The target is a cold shock domain-containing protein from Bacteria candidate phyla.

Target sequence: MKGIIKKLSENGFGFITPDNGGKDVFFHANDVADEGFKSLQEGDAVMFQMGESPKGPKATDVKVAGAETSAEAEAAPSEESSEE

Starting nanobody, numbered sequentially along the chain: QVQLVESGGGSVQAGGSLRLSCAASGSTYGLYAMGWFRQAPGKEREGVAALHIMVEETYYANSVKGRFTVSLDNAKNTVYLQMNSLKPEDTALYYCAASDNYIENLLDPSKYKYWGQGTQVTVSA

This is the structural model for those sequences.
Amino acid sequence: MKGIIKKLSENGFGFITPDNGGKDVFFHANDVADEGFKSLQEGDAVMFQMGESPKGPKATDVKVAGAETSAEAEAAPSEESSEE
Amino acid sequence: QVQLVESGGGSVQAGGSLRLSCAASGSTYGLYAMGWFRQAPGKEREGVAALHIMVEETYYANSVKGRFTVSLDNAKNTVYLQMNSLKPEDTALYYCAASDNYIENLLDPSKYKYWGQGTQVTVSA
């Protein structure tokens, strides 16, 4: 799955907004590939797998999407149609 | 599909303690936040104490820091608010709220999807 880093916490967790428009997905730093949590930035494009935890779903195998410049797709005018 | 039921409200004298409970039922898998809010007559609903469920980080309004403690019992899907050193200013209707989405400001009532019916807390001088 693909998504955008929405939030990073210095306490070792974050949230991904999936590209499919689903709910934000929690992830822990330990679920980032290659110990790459500290290299992530809010707004980074990432790839991830859906996993399970006792409290709810989480993202696993989180990694920065390839070096491609696909950011222009994220500028779609429909951003004004707020999630609610 | 999430139901929240508060309990533990009542009347106490200033300096007293109460513990509020909020039991969550229904589709509770994937809740990201739960918190306590209160509304006194003639005032806006305000955040009191809340936590991120996945990592159990807690947040408190400045007016209650050091006196109130929010906690989670995962086995019972229940959030507690331990209220110590109560003051007459704490008199309000206390609500439990929950969200299945990320919330930046956990004390912002406008960001919560599910609400309980409220439990009255009255603190007499």

All structures and changes in binding described here come from computation, not measurement.

The first variant changes the nanobody's tyrosine 102 to methionine. This CDR3 tyrosine lies against the target's Lys6, Lys7, Phe15 and Asp24. Predicted affinity is about the same, and the starting design remains the parent, the best design so far. Methionine keeps the contacts with Lys6 and Phe15, while the nanobody's Tyr29 loses a hydrogen bond to the backbone of target Ser53. A long, flexible, nonpolar chain can apparently stand in for the ring.

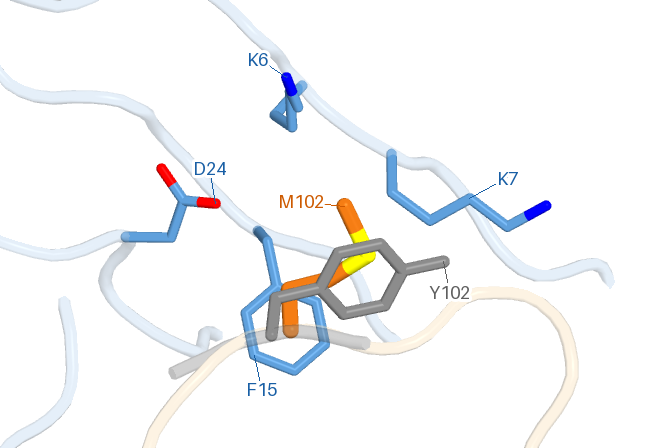
Tyrosine 102 to methionine beside target Lys6, Lys7, Phe15 and Asp24, with the old side chain gray, the new one orange and the target's residues blue. In every panel, a dashed line is a polar contact in that particular model; the description keeps to bonds found in a majority of the models.

Next door in CDR3, asparagine 101, which only grazes the target's Lys23 and Asp24, is mutated to histidine. The ranking is essentially unchanged, so the parent stays. Histidine merely brushes Lys23. The nanobody's Asp100 trades its salt bridge with that lysine for a backbone hydrogen bond, and its Tyr29 gains contact with target Pro54, so gains and losses may cancel.

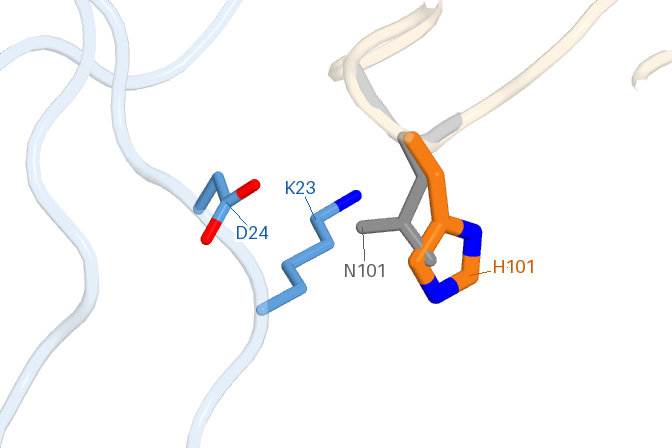
Asparagine 101 to histidine, with target Lys23 and Asp24.

In CDR1, the mutation tyrosine 32 to lysine replaces a ring that rests on the target's Phe15 and Phe26 and hydrogen-bonds to the backbone of Asp24 and Phe26. This variant ranks better and becomes the parent. Lysine keeps the Phe15 contact and the bond to Asp24 but lets go of Phe26. The nanobody's Asn101 now settles against Asp24 and bonds to its backbone, while its Glu57 loses some contact with target Asn11. The slimmer side chain may let CDR3 sit closer, and its positive charge may suit the acidic Asp24 nearby.

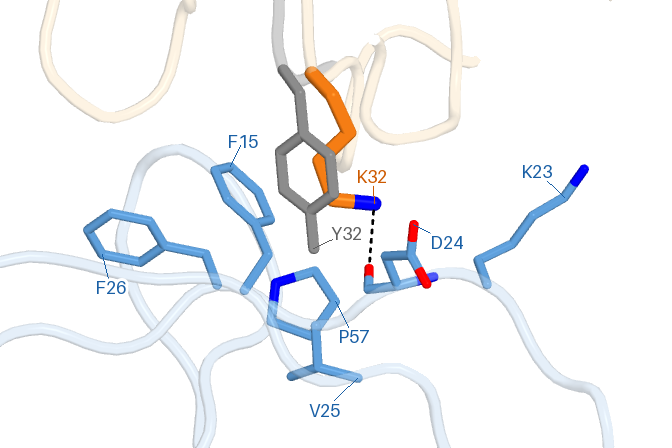
Tyrosine 32 to lysine, with target Phe15, Lys23, Asp24, Val25, Phe26 and Pro57.

Another CDR1 mutation takes tyrosine 29 to leucine. The tyrosine lies along the target's Lys55, Gly56 and Pro57, with hydrogen bonds to Glu52 and the backbone of Ser53 and Gly56. Leucine is predicted to impair binding and is not kept. The modelled pose is too uncertain to read contacts from, but leucine has neither the flat ring nor the hydroxyl that the tyrosine appears to use.

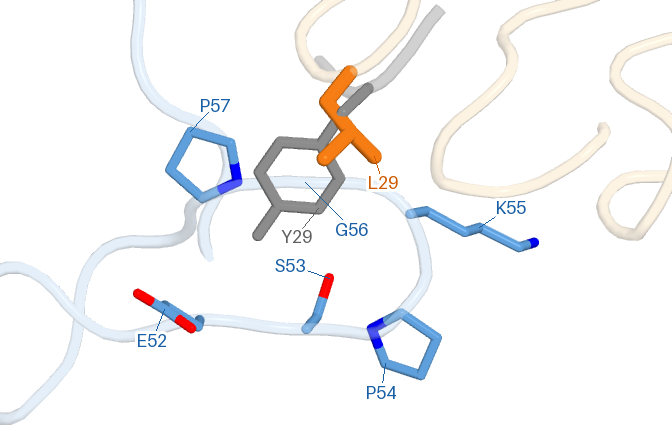
Tyrosine 29 to leucine, with the target segment from Glu52 to Pro57.

Asparagine 101, which now touches the target's Lys23 and Asp24 and bonds to the Asp24 backbone, is changed to arginine. The predicted effect is negative, and the asparagine stays. No dependable pose emerges. Arginine may be too long to reproduce a short-range backbone bond, and it would bring a positive charge close to Lys23.

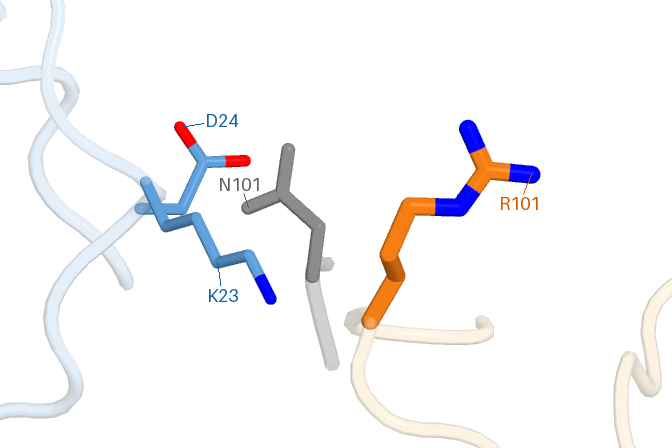
Asparagine 101 to arginine, with target Lys23 and Asp24.

Mutating tyrosine 102 to arginine alters the side chain that covers the target's Lys6, Lys7, Phe15 and Asp24. The variant ranks far worse and is dropped. Its placement on the target is unresolved, though a cation would plausibly be repelled by Lys6 and Lys7 and be costly to bury against Phe15.

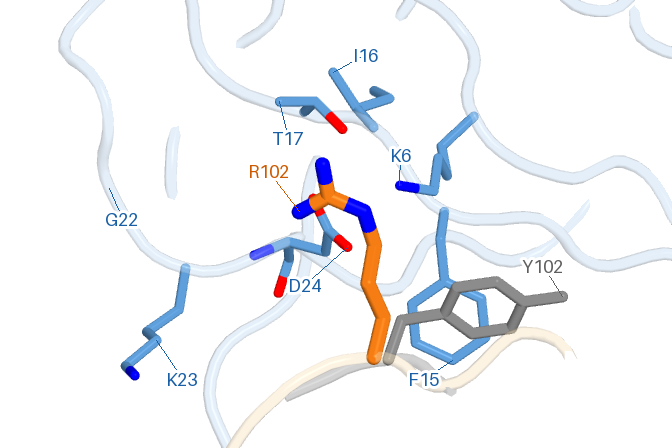
Tyrosine 102 to arginine, overlaid on the parent's pose, with target Lys6, Phe15, Ile16, Thr17, Gly22, Lys23 and Asp24.

Aspartate 100 to serine changes the CDR3 residue that leans on the target's Lys23 and forms a salt bridge with it. Predicted affinity is lower, so the parent is retained. The model gives no reliable geometry. Serine is small and neutral, and the loss of charge pairing with Lys23 is the simplest explanation.

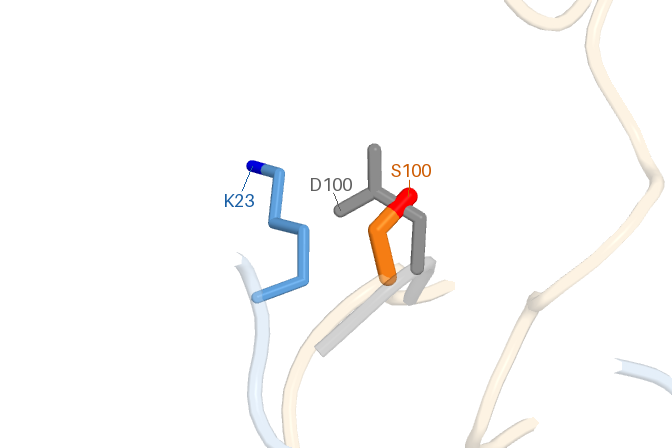
Aspartate 100 to serine, with target Lys23.

The next variant changes tyrosine 102 to leucine, again at the patch formed by the target's Lys6, Lys7, Phe15 and Asp24. It is a poorer predicted binder and is set aside. Without a trustworthy pose the reason is tentative, but nonpolar character alone seems insufficient. Branched leucine may lack the reach of tyrosine or methionine, although methionine was tried in an earlier parent.

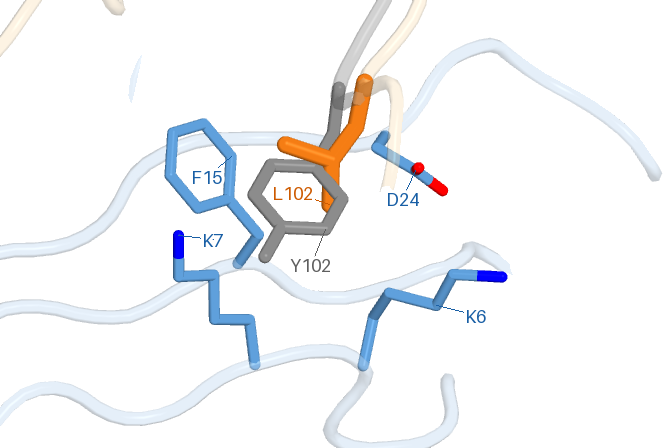
Tyrosine 102 to leucine, with target Lys6, Lys7, Phe15 and Asp24.

Tyrosine 29 to histidine puts a smaller ring in place of the one that spans the target from Glu52 to Pro57. This variant ranks worse, leaving the parent in place. Histidine still hydrogen-bonds to Glu52 and touches Gly56, but it loses the backbone bonds and the contacts with Lys55 and Pro57. The Glu52 bond is apparently not enough without tyrosine's length and broad face.

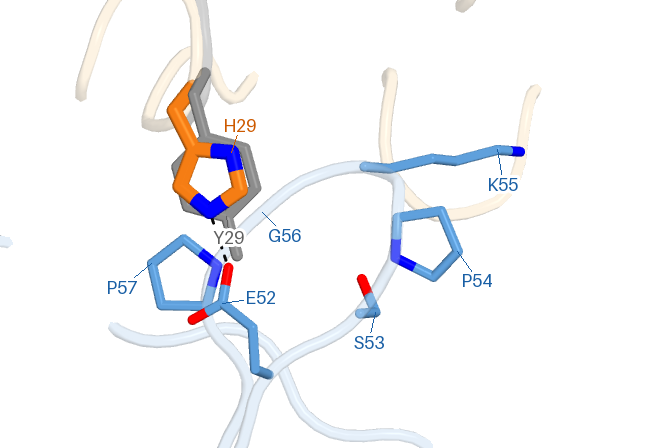
Tyrosine 29 to histidine, with the target segment from Glu52 to Pro57.

The mutation asparagine 101 to histidine returns, now in the parent carrying Lys32, where the asparagine touches the target's Lys23 and bonds to the Asp24 backbone. This time it is predicted to impair binding, and it is discarded. The pose is uncertain, yet the contrast is instructive. Histidine was tolerated while the asparagine hardly engaged the target, and it probably costs more now that there is a hydrogen bond to lose.

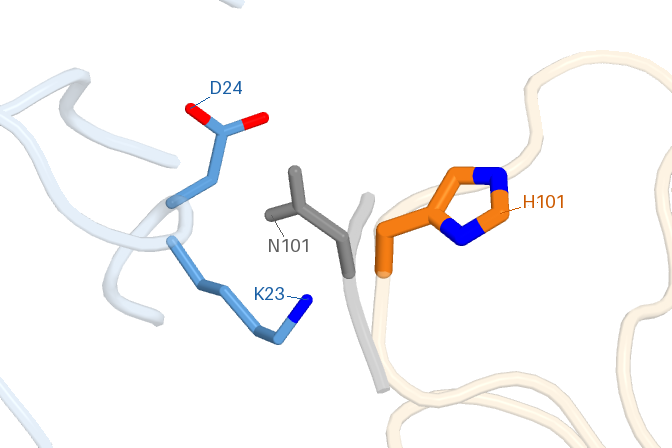
Asparagine 101 to histidine in the Lys32 parent, with target Lys23 and Asp24.

Tyrosine 102 to aspartate places a short acid where the ring meets the target's Lys6, Lys7, Phe15 and Asp24. Predicted affinity is far lower, and the tyrosine stays. The variant cannot be placed with confidence. Despite the nearby lysines, aspartate probably leaves Phe15 uncovered and is repelled by Asp24. With both charges faring so badly, this site seems to need a large neutral surface.

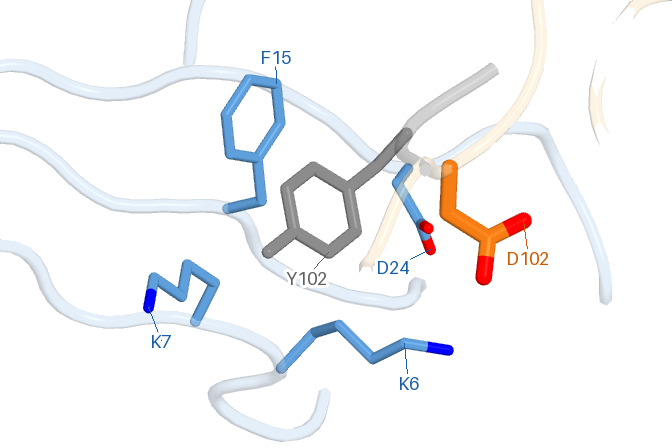
Tyrosine 102 to aspartate, overlaid on the parent's pose, with target Lys6, Lys7, Phe15 and Asp24.

Back in CDR1, tyrosine 29 to isoleucine replaces the ring and hydroxyl that engage the target's Glu52, Ser53, Lys55, Gly56 and Pro57. The predicted effect is negative, and the parent is unchanged. No clear pose is available. Like leucine and histidine, isoleucine is probably unable to cover this segment while also reaching its backbone with a hydrogen bond.

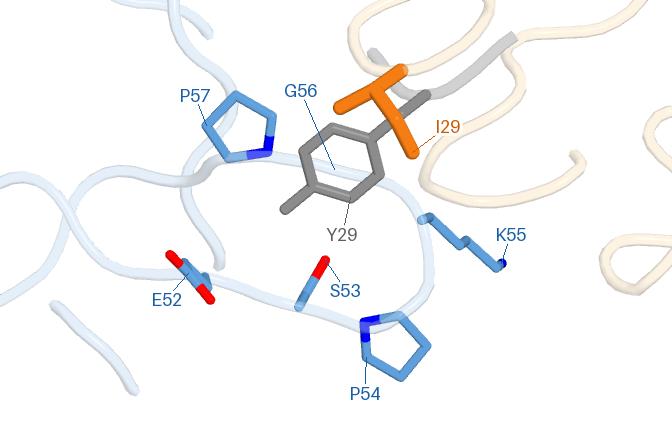
Tyrosine 29 to isoleucine, with the target segment from Glu52 to Pro57.

In CDR2, histidine 52, which has no consistent contact with the target, is mutated to phenylalanine. The mutation is predicted to improve binding and is carried forward. The new ring nestles against the target's Phe13 and Phe15. Elsewhere, the nanobody's Glu57 regains contact with target Asn11, and its Asn101 sits less closely against Asp24. Exposed phenylalanines are good partners for a nonpolar ring, and burying them likely accounts for the gain.

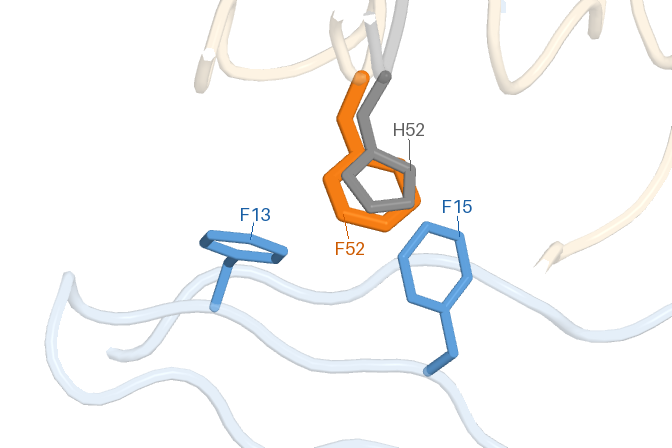
Histidine 52 to phenylalanine, with target Phe13 and Phe15.

Leucine 31 to phenylalanine enlarges a CDR1 residue that only skims the target's Lys55. The variant ranks about level with the parent and is not adopted. Phenylalanine makes the same glancing contact, which suggests that extra bulk here finds no additional target surface.

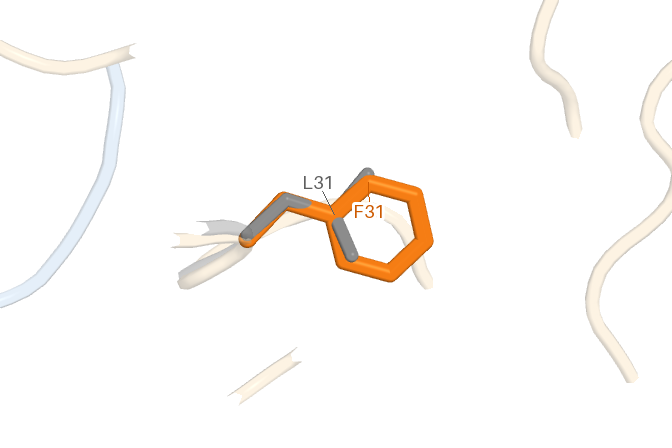
Leucine 31 to phenylalanine, with no target residue near enough to be drawn.

Lysine 32 to tyrosine restores the original residue where the lysine touches the target's Phe15 and bonds to the Asp24 backbone. Predicted affinity is lower, so lysine is kept. Tyrosine recovers its interactions with Phe26, and the nanobody's Lys113 is no longer close to the like-charged target Lys23. However, the nanobody's Asn101 loses its bond to Asp24, and its Asp100 rests less closely on Lys23. This supports the idea that lysine helps by letting CDR3 engage, even though it touches less of the target itself.

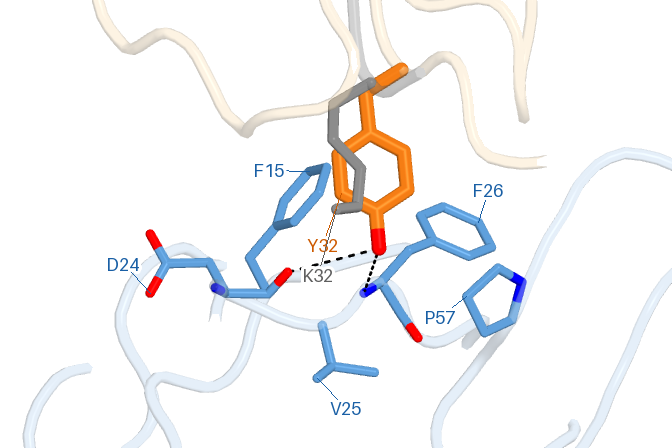
Lysine 32 to tyrosine, with target Phe15, Asp24, Val25, Phe26 and Pro57.

The mutation valine 55 to glycine removes a CDR2 side chain that sits on the target's Phe13 and Phe26. The variant is a better predicted binder and becomes the parent. Glycine hardly reaches either ring, but the nanobody's Phe52 now contacts target Lys7, and its Tyr59 hydrogen-bonds to the same lysine. Its Glu57 leaves target Asn11, and its Asp100 loses some contact with Lys23. Less bulk and a freer backbone may allow CDR2 to settle toward Lys7.

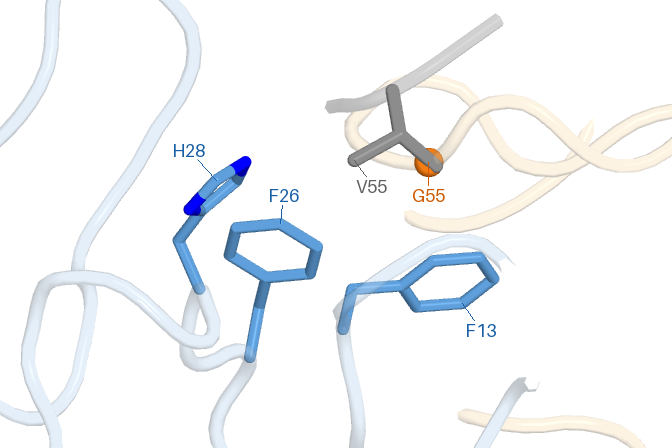
Valine 55 to glycine, with target Phe13, Phe26 and His28.

Leucine 31 to glycine removes the CDR1 side chain at a position that has only slight contact with the target's Lys55. This variant ranks far worse and is not kept. Glycine makes no lasting target contact, and its neighbors lose hydrogen bonds: Tyr29 to the backbone of target Gly56, and Gly30 to that of Lys55. Since phenylalanine was tolerated, a bulky residue here probably holds CDR1 in shape.

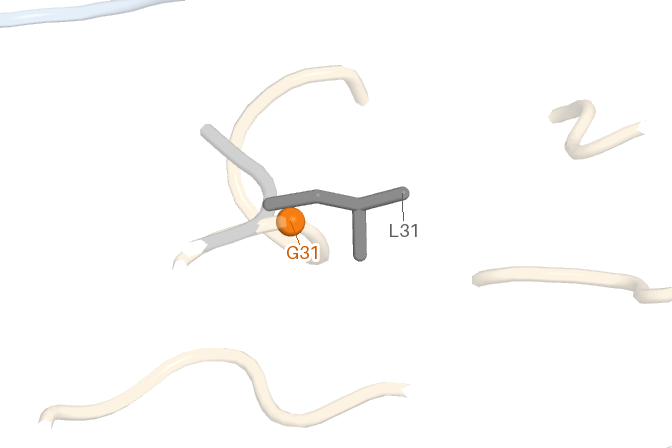
Leucine 31 to glycine, with no target residue near enough to be drawn.

The best design overall combines tyrosine 32 to lysine, histidine 52 to phenylalanine and valine 55 to glycine. It ranks far better than the starting nanobody, and its predicted interface is moderately confident.

Its sequence is: QVQLVESGGGSVQAGGSLRLSCAASGSTYGLKAMGWFRQAPGKEREGVAALFIMGEETYYANSVKGRFTVSLDNAKNTVYLQMNSLKPEDTALYYCAASDNYIENLLDPSKYKYWGQGTQVTVSA

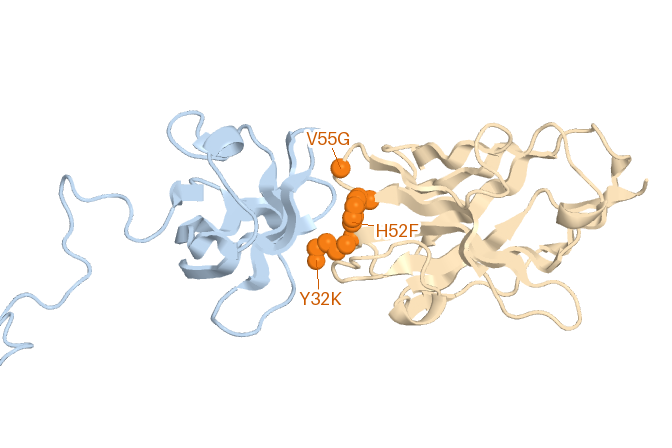
The whole final complex, with the target pale blue, the nanobody pale orange and the side chains that differ from the start shown as orange spheres.

Against this target, the predictions favor neutral, largely nonpolar cover for the exposed Phe13, Phe15 and Phe26, surrounded by polar contacts. The nanobody's Phe52 and Tyr102 cover Phe15 and neighboring Lys7, with Phe52 also reaching Phe13, while its Met54 lies on Phe26. Glycine is preferred to valine at binder position 55, apparently helping Glu57 and Tyr59 reach target Lys7. Near the target's Lys23 and Asp24, the favored binder residues are an acid at 100, a compact amide at 101 and lysine rather than tyrosine at 32. The target segment from Pro54 to Pro57 is best met by tyrosine at binder position 29, supported by a bulky hydrophobic residue at 31, with the backbone of binder Gly30 and Ile53 bonding to target Lys55.

The predictions argue most strongly against a charge of either sign at binder position 102 and against glycine at 31. They also disfavor leucine at 102, smaller replacements for Tyr29, serine at 100, and larger residues at 101 once the asparagine has its backbone bond.